# Antibody Fv contacts with a DUF4258 domain-containing protein

A helical glutamate, surrounded by the antibody's arginines and lysines, was the most distinctive residue of this site on the target, a DUF4258 domain-containing protein from Chloroflexota. Every binding change below was computed from a predicted structure, and nothing was measured.

Target sequence: MSANLVITDHARQRMARRNVSKQQLSFILEHGEETHCAGARLVHLRRKDIPEPLRRVDKFARLEGVTVVLSSDSPTVMTVWRNRRHGLRRIRDKPRYSC

Starting Fv: VH: EVQLVESGGGLVQPGGSLRLSCAASEFSLENKFMSWVRQAPGKGLEWVSVISDDEIISYADSVKGRFTISRDSSKNTLYLQMNSLRAEDTAVYYCARIRFNKPPNYWGQGTLVTVSS VL: DIQMTQPPSPLFASVGDRVTITCRASQSVEDFLAWYQQKPGKAPKLLIYKADRLGSGVPSRFSGSGSETEFTLTISSLQPDDFATYYCQQLYNWPLTFGQGTKVEIK

Co-folded model of the target and the binder:
């Protein structure tokens, strides 16, 4: 259950740098598109994952393009990425997808 | 196991009031989108209201100004306060957790509200 | 408000038939569209979410398609358990309106 979510110190630092609150993290995990890759689960929030009235609410609208990286083995948040235009494929240090 | 249980329905006269409850188990209502949906006898489904945190609350026009959705985090319970009830409010009322992009949790069993003289 | 229109009830069919039920939105709902099955005296059961994704535990004979304003629920080979009423719901904008329902009855 999501009630047992663990957030690493690294993830908390990344959330602070990207202005993602714990409440916003919960929204991404609840509504984002999940992709399973070796060693990680990625939950990515796209514009099309946000229903129309929430797109006009700043705290939800600014989450477009945020990815939450979870451990594949536990409910542990490892880190948070922000990629707006090109998603996961542009970031050099992120996992390549044959997911 | 049942995760949403509605209660508080009954017979009430027009102009009266009722408060419906929806007790959630096995998940926290905190920061979830929760909704009321109703179905008049022999009729289709009608969305009534939604609440997420205190910032997102919306109502169907047919109930706006008369119904108030709320929740109590300490009791993990969703409420629907229904005032100025009318005959057309007669329905089975369901609560449901809404997830826009993923399968929703189970609906409750519903609670019957009858508004009749 | 976004109006959701389904074909008139009932829709008569026989076991084994391919059954299609349409749902039309008065304006785009993108792919925020769900399909539900309901039997008398029971709560609705989710079949399809996000227009074309199968709900948990739902038989593979059910499928959904469409986007924007036109959506279809398909039952590839109707079974006795499939005689029920089917509702679409848009989850794009408040109010989160339902279609009026389409009842599938034995021919």
């Amino acid at each position: 259950m999501s009630a047992n979510l663990v957030i690493t110190d690294h993830a908390r630092q990344r959330m602070a740098r990207r202005n993602v609150s714990k409440q916003q993290l919960s929204f991404i995990l609840e509504h984002g598109e999940e992709t399973h890759c070796a060693g990680a689960r990625l939950v990515h929030l796209r514009r099309k994952d946000i229903p129309e009235p929430l797109r006009r609410v700043d705290k939800f609208a600014r989450l477009e393009g945020v990815t939450v990286v979870l451990s594949s083995d536990s409910p542990t948040v490892m880190t948070v990425w922000r990629n707006r235009r090109h998603g996961l494929r542009r970031i050099r240090d992120k996992p390549r997808y044959s997911c | 196991e049942v995760q949403l249980v509605e209660s508080g329905g009954g017979l009430v006269q027009p102009g009266g009031s009722l408060r419906l409850s929806c007790a959630a188990s096995e998940f926290s209502l905190e920061n979830k989108f929760m909704s009321w949906v109703r179905q008049a006898p022999g009729k289709g489904l009608e969305w009534v209201s939604v609440i997420s945190d205190d910032e997102i609350i919306s109502y169907a026009d047919s109930v706006k100004g008369r119904f108030t959705i709320s929740r109590d985090s300490s009791k993990n319970t969703l409420y629907l306060q229904m005032n100025s009830l009318r005959a057309e409010d007669t329905a089975v009322y369901y609560c449901a957790r809404i997830r826009f992009n993923k399968p929703p949790n189970y609906w409750g069993q519903g609670t019957l509200v009858t508004v009749s003289s | 408000d976004i109006q959701m229109t389904q074909p008139p009830s009932p829709l008569f069919a026989s076991v084994g038939d391919r059954v299609t039920i349409t749902c039309r939105a008065s304006q785009s709902v993108e792919d925020f569209l769900a399909w539900y099955q309901q039997k008398p005296g029971k709560a609705p059961k989710l079949l399809i979410y996000k227009a074309d994704r199968l709900g948990s535990g739902v038989p593979s004979r059910f499928s959904g398609s469409g986007s924007e304003t036109e959506f279809t629920l398909t039952i590839s080979s109707l079974q006795p358990d499939d005689f029920a009423t089917y509702y679409c719901q848009q989850l794009y904008n408040w109010p989160l309106t339902f279609g009026q329902g389409t009842k599938v009855e034995i021919k």

Numbering ran sequentially along each chain, without an antibody numbering scheme. Each design was made from the parent sequence, meaning the best one up to that point.

## VH loops and the helix around target Glu30

Design 1 changed VH lysine 102 to arginine. The lysine had lain against target Glu30 and hydrogen-bonded to the backbone of target Leu29 and Gly32. Against the target, the arginine form was predicted to perform on a par with the parent sequence, which was kept. Arginine preserved the backbone bonds and traded the Glu30 packing for a salt bridge to target Glu34, apparently an even exchange.

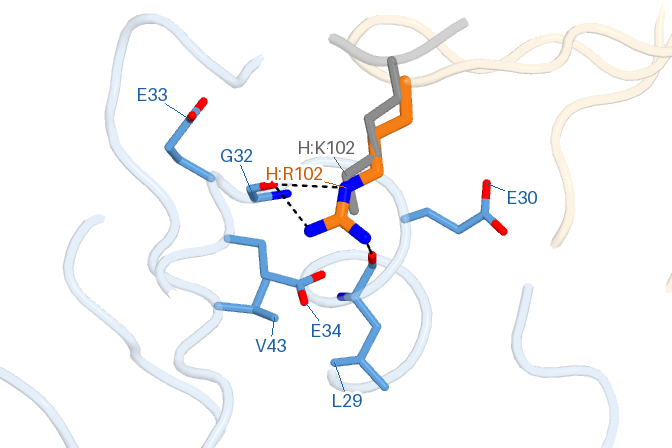
VH lysine 102 (gray) to arginine (orange), with target Leu29, Glu30, Gly32 and Glu34 in blue. Throughout, dashed lines are the polar contacts of just the one model drawn; the text counts only contacts that most of the models share.

Design 2 changed VH glutamate 26, which had only grazed target Met1, to serine. Relative to the parent sequence, the edit did not appreciably alter the modelled association and was not kept. Serine found no lasting contact, and VH Glu55 lost its packing and salt bridge with target Lys59, suggesting that these contributed little.

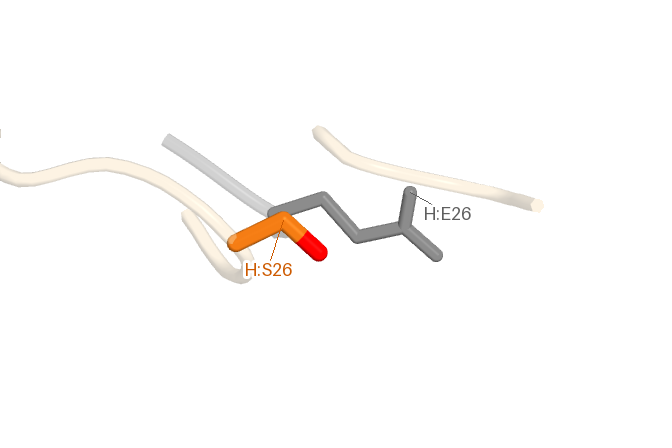
VH glutamate 26 to serine, with no target residue near enough to draw.

Design 3 combined VH phenylalanine 27 to leucine, VH phenylalanine 100 to leucine and VL glutamate 30 to serine. VH Phe27 had made no consistent contact, VH Phe100 had rested on target His31 and Pro51, and VL Glu30 had paired with target Arg55. The predicted effect on the binder's hold was a severe loosening, and the edits were dropped. The Fv could not be placed reliably. Losing the flat ring at VH 100 or the salt bridge may have mattered, but neither was isolated.

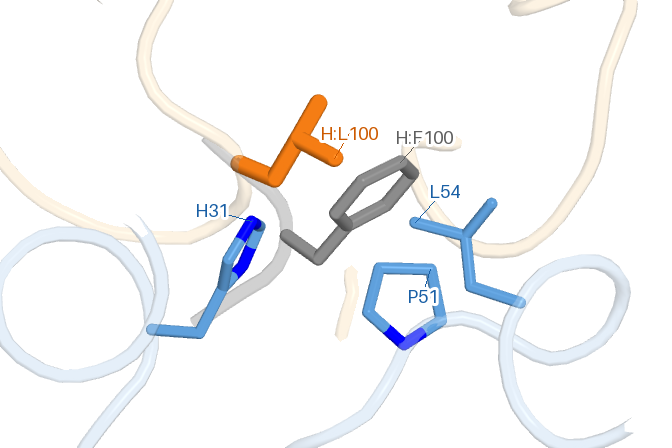
VH phenylalanine 100 to leucine, beside target His31, Pro51 and Leu54.

Design 4 changed VH aspartate 53 to serine, VH arginine 99 to methionine and VH asparagine 101 to leucine. The aspartate had formed a salt bridge with target Lys59, as had the arginine with target Glu30, while the asparagine had hydrogen-bonded to the backbone of target His31 and Asp49. The set was worth a look because it greatly impaired predicted binding, and it was discarded. No dependable binding geometry emerged. Removing charge pairs and backbone bonds together was a plausible cause.

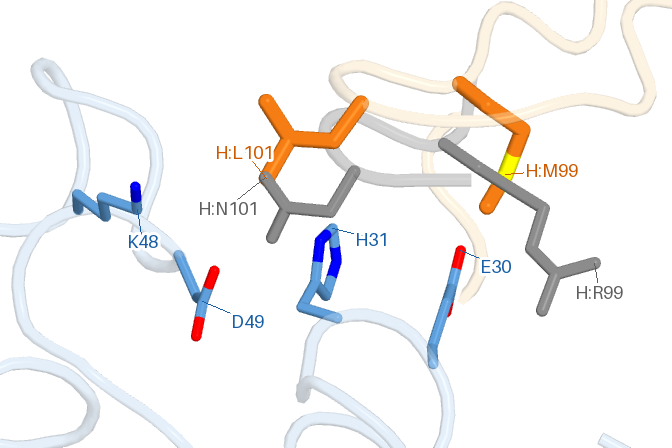
VH asparagine 101 to leucine and arginine 99 to methionine, with target Glu30, His31, Lys48 and Asp49.

Design 5 changed VH lysine 32 to glutamine, VH isoleucine 98 to phenylalanine and VH phenylalanine 100 to proline. The lysine had leaned on target Glu30, the isoleucine had brushed target His31, and the phenylalanine had covered target His31 and Pro51. The variant's predicted grip was far looser than before, so the parent sequence stood. Its placement was uncertain. Proline may have distorted CDR-H3 while removing the ring, though the other edits could have contributed.

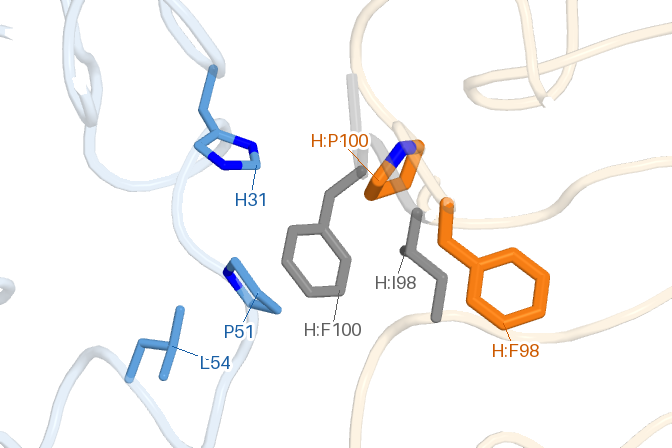
VH phenylalanine 100 to proline and isoleucine 98 to phenylalanine, overlaid on the earlier pose with target His31, Pro51 and Leu54.

## The target surface from Lys48 to Lys59

Design 6 changed VH aspartate 53, a salt-bridge partner of target Lys59, to glutamate. The glutamate form was computed to perform about as well as the parent sequence and was not adopted. The bridge survived, probably because a flexible lysine could accommodate the longer acid.

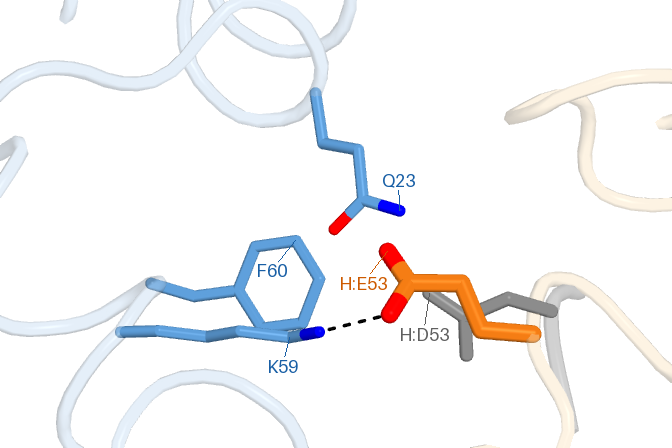
VH aspartate 53 to glutamate, near target Gln23, Lys59 and Phe60.

Design 7 changed VH phenylalanine 100, which had sat against target His31 and Pro51, to tyrosine. Relative to the parent sequence, this weakened the predicted association, and phenylalanine stayed. Tyrosine touched the same residues and VL Trp94 gained contact with target Leu54. However, VL Phe32 lost its packing with target Asp49 and Ile50, as did VH Glu55 with target Lys59. The added hydroxyl may have fitted poorly in a snug spot and shifted the surrounding contacts.

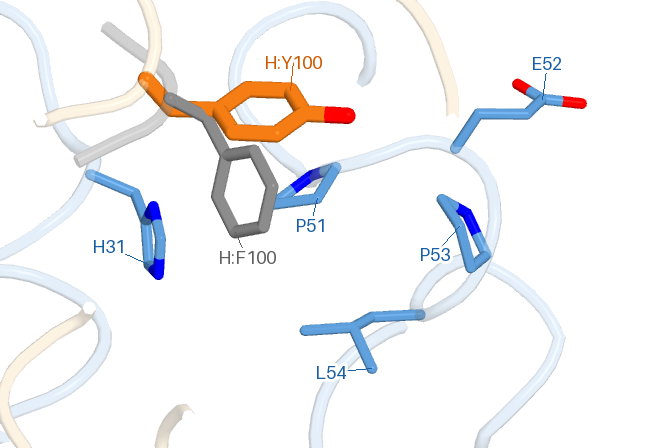
VH phenylalanine 100 to tyrosine, with target His31, Pro51, Pro53 and Leu54.

Design 8 combined VH aspartate 53 to glutamate, VH asparagine 101 to tryptophan and VL tyrosine 92 to valine. The aspartate had paired with target Lys59, and the asparagine had bonded to the backbone of target His31 and Asp49. The tyrosine had lain against target Glu52, their backbones hydrogen-bonded. The modelled hold became much looser, and no edit was kept. No trustworthy pose resulted. Since the glutamate had been tolerated alone, suspicion fell on the bulky tryptophan, the valine or both.

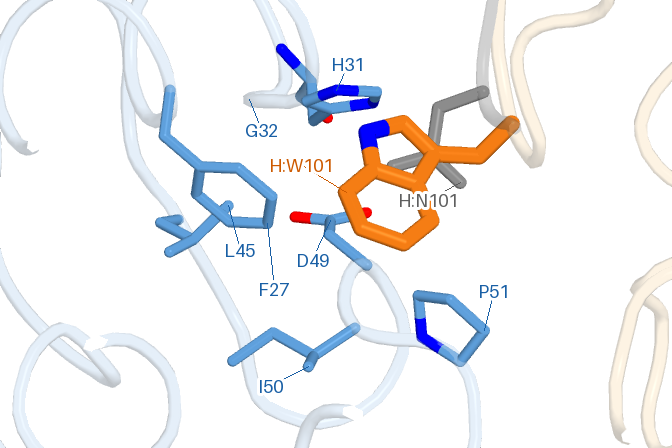
VH asparagine 101 to tryptophan, overlaid on the earlier pose with target His31, Asp49, Ile50 and Pro51.

Design 9 changed VL tyrosine 92, the residue packed against and backbone-bonded to target Glu52, to phenylalanine. The edit deserved a look because it improved predicted binding, and this design became the parent sequence. Phenylalanine kept the Glu52 contacts, while VH Glu55 stopped packing against target Lys59 and VH Arg99 lost its bridge to target Glu30. The hydroxyl seemed dispensable, but the contacts did not explain the gain.

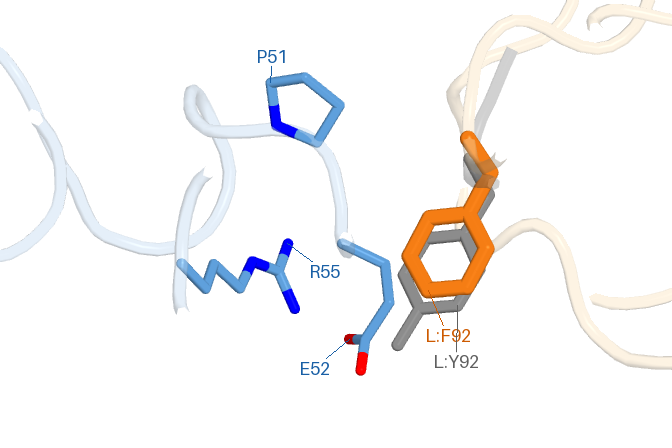
VL tyrosine 92 to phenylalanine, beside target Pro51, Glu52 and Arg55.

Design 10 changed VL phenylalanine 32, which had spanned target Lys48, Asp49, Ile50 and Pro51, to serine. The variant's computed grip was looser than before, and it was set aside. Serine made no stable contact, VL Lys50 lost its bond to the backbone of target Lys48, and VH Asn101 no longer packed against target His31. VH Arg99 did regain its bridge to target Glu30, but this probably could not replace the ring's broad surface.

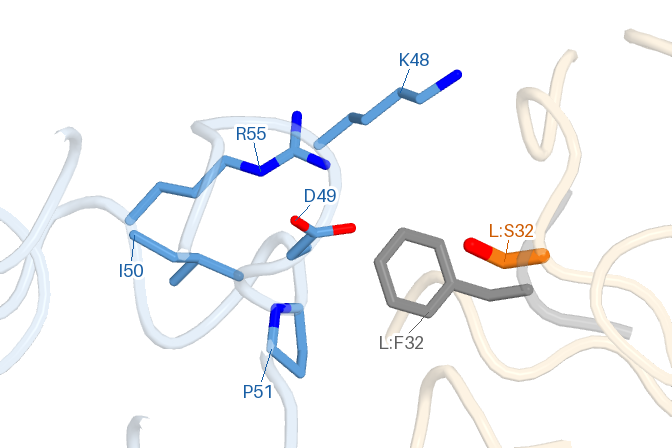
VL phenylalanine 32 to serine, facing target Lys48, Asp49, Ile50 and Pro51.

Design 11 combined VH arginine 97 to phenylalanine, VH phenylalanine 100 to tyrosine and VL phenylalanine 32 to methionine. The arginine had paired with target Glu30, the VH ring had met target His31 and Pro51, and the VL ring had covered target Lys48 through Pro51. This form was predicted to perform far worse than the parent sequence, which remained. Its contacts could not be assigned with confidence. The tyrosine had been unfavorable alone, and losing a salt bridge and the VL ring may have compounded that.

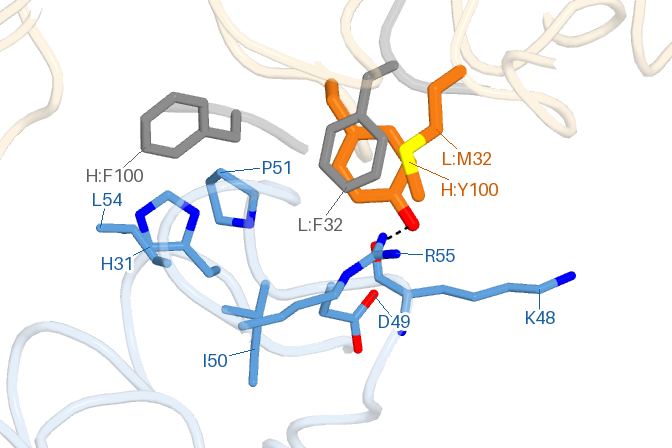
VL phenylalanine 32 to methionine and VH phenylalanine 100 to tyrosine, with target His31 and Lys48 through Pro51.

## Charged edges and the patch around target Phe60

Design 12 changed VH lysine 102 to arginine, now alongside VL Phe92. The lysine had again touched target Glu30 and bonded to the backbone of target Leu29 and Gly32. The edit left the predicted association essentially unaltered and was not carried forward. As before, the backbone bonds persisted and a bridge to target Glu34 replaced the Glu30 packing, suggesting that either long basic side chain served.

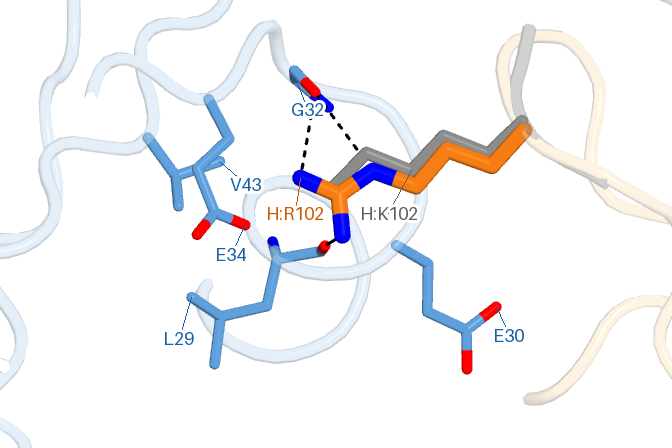
VH lysine 102 to arginine, near target Leu29, Glu30, Gly32 and Glu34.

Design 13 changed VL asparagine 93, which had rested against target Glu52 and Pro53, to aspartate. The expected hold was neither clearly tighter nor looser, so the parent sequence stayed. Aspartate kept the packing and added a salt bridge to target Arg56. Such a pair may barely have repaid the cost of taking its charges out of water.

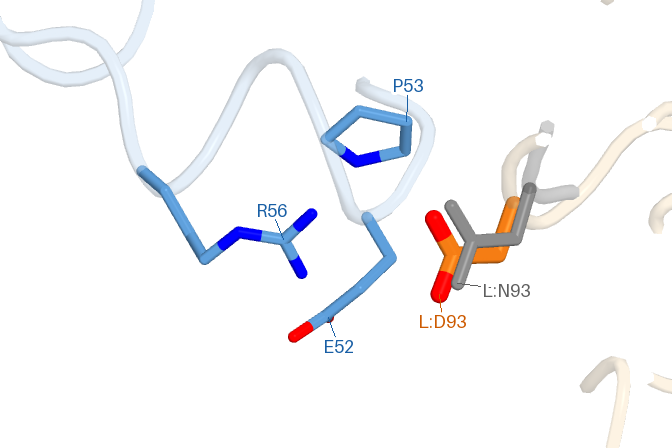
VL asparagine 93 to aspartate, with target Glu52, Pro53 and Arg56.

Design 14 combined VH phenylalanine 33 to histidine, VH arginine 97 to leucine and VL asparagine 93 to proline. The phenylalanine had nestled among target Phe27, His31, Leu54 and Phe60, the arginine had paired with target Glu30, and the asparagine had touched target Glu52 and Pro53. The set merited a look because it sharply impaired modelled binding, and it was rejected. No reliable arrangement was found. A polar ring in a hydrophobic patch, a lost charge pair or a constrained backbone could each have been responsible.

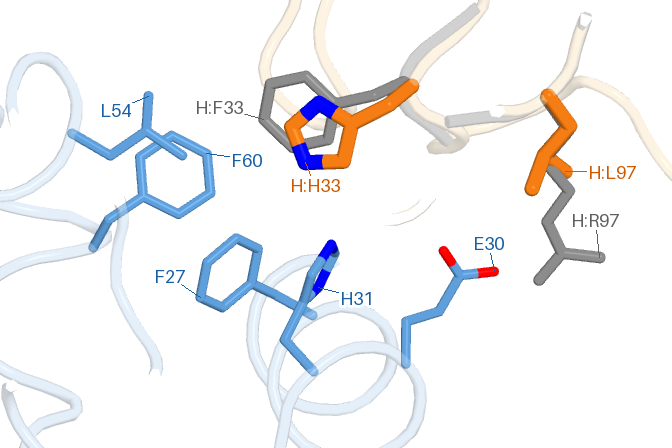
VH phenylalanine 33 to histidine and arginine 97 to leucine, overlaid on the earlier pose with target Phe27, Glu30, His31, Leu54 and Phe60.

Design 15 combined VH serine 52 to tyrosine, VH lysine 102 to arginine and VL asparagine 93 to aspartate. The serine had lacked any persistent contact, the lysine had engaged target Leu29, Glu30 and Gly32, and the asparagine had touched target Glu52 and Pro53. The variant's predicted grip was tighter than before, and all three edits entered the parent sequence.

The new tyrosine reached target Gln23 and Phe60, the aspartate added its bridge to target Arg56, and the arginine reproduced the lysine's contacts. VH Arg99 recovered its bridge to target Glu30, while VH Asn101 lost packing with target His31. Because the other two edits had each been neutral alone, the tyrosine's added surface was the likeliest cause, but it was never tried separately.

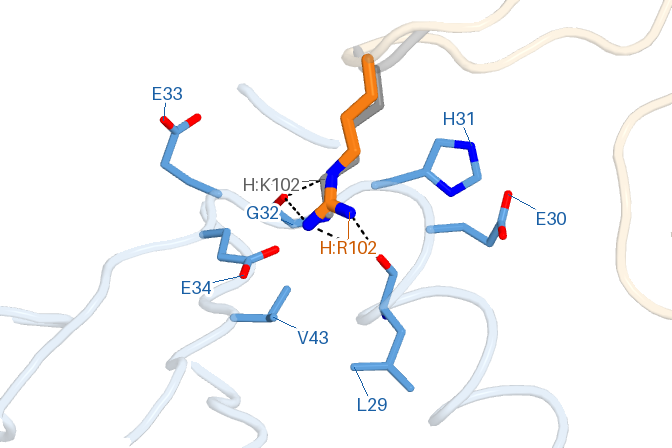
VH lysine 102 to arginine, with target Leu29 through Glu34.

## The whole interface

Design 15 was the best overall, carrying VH Tyr52, VH Arg102, VL Phe92 and VL Asp93. It was predicted to bind far better than the starting Fv, although confidence in its interface was only moderate.

Final Fv: VH: EVQLVESGGGLVQPGGSLRLSCAASEFSLENKFMSWVRQAPGKGLEWVSVIYDDEIISYADSVKGRFTISRDSSKNTLYLQMNSLRAEDTAVYYCARIRFNRPPNYWGQGTLVTVSS VL: DIQMTQPPSPLFASVGDRVTITCRASQSVEDFLAWYQQKPGKAPKLLIYKADRLGSGVPSRFSGSGSETEFTLTISSLQPDDFATYYCQQLFDWPLTFGQGTKVEIK

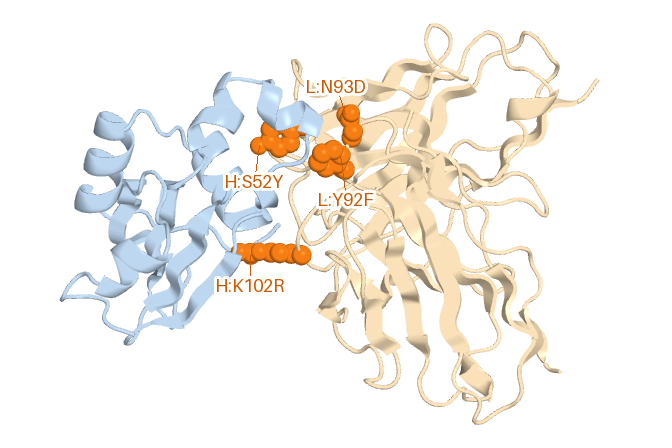
The final complex, with the target pale blue, the binder pale orange and the changed side chains as orange spheres.

The predictions favored phenylalanines around target Pro51 and Glu52, at VH 100, VL 32 and VL 92. The best design also covered the patch of target Phe27, Leu54 and Phe60 with VH Phe33, Tyr52 and Ile56. Its polar contacts included VH Arg97 and Arg99 opposite target Glu30, and a small amide at VH 101 bonding to the target backbone. Either lysine or arginine suited VH 102, and either acid suited VH 53.

The predictions disfavored tyrosine at VH 100 and serine at VL 32. Every combination that replaced VH Phe33, Arg97, Phe100 or Asn101 also fared badly, though no single edit could be blamed. New salt bridges at the edges brought no clear predicted gain by themselves, so the favored approach was to preserve the central rings and backbone bonds and, more tentatively, to extend aromatic packing toward target Phe60.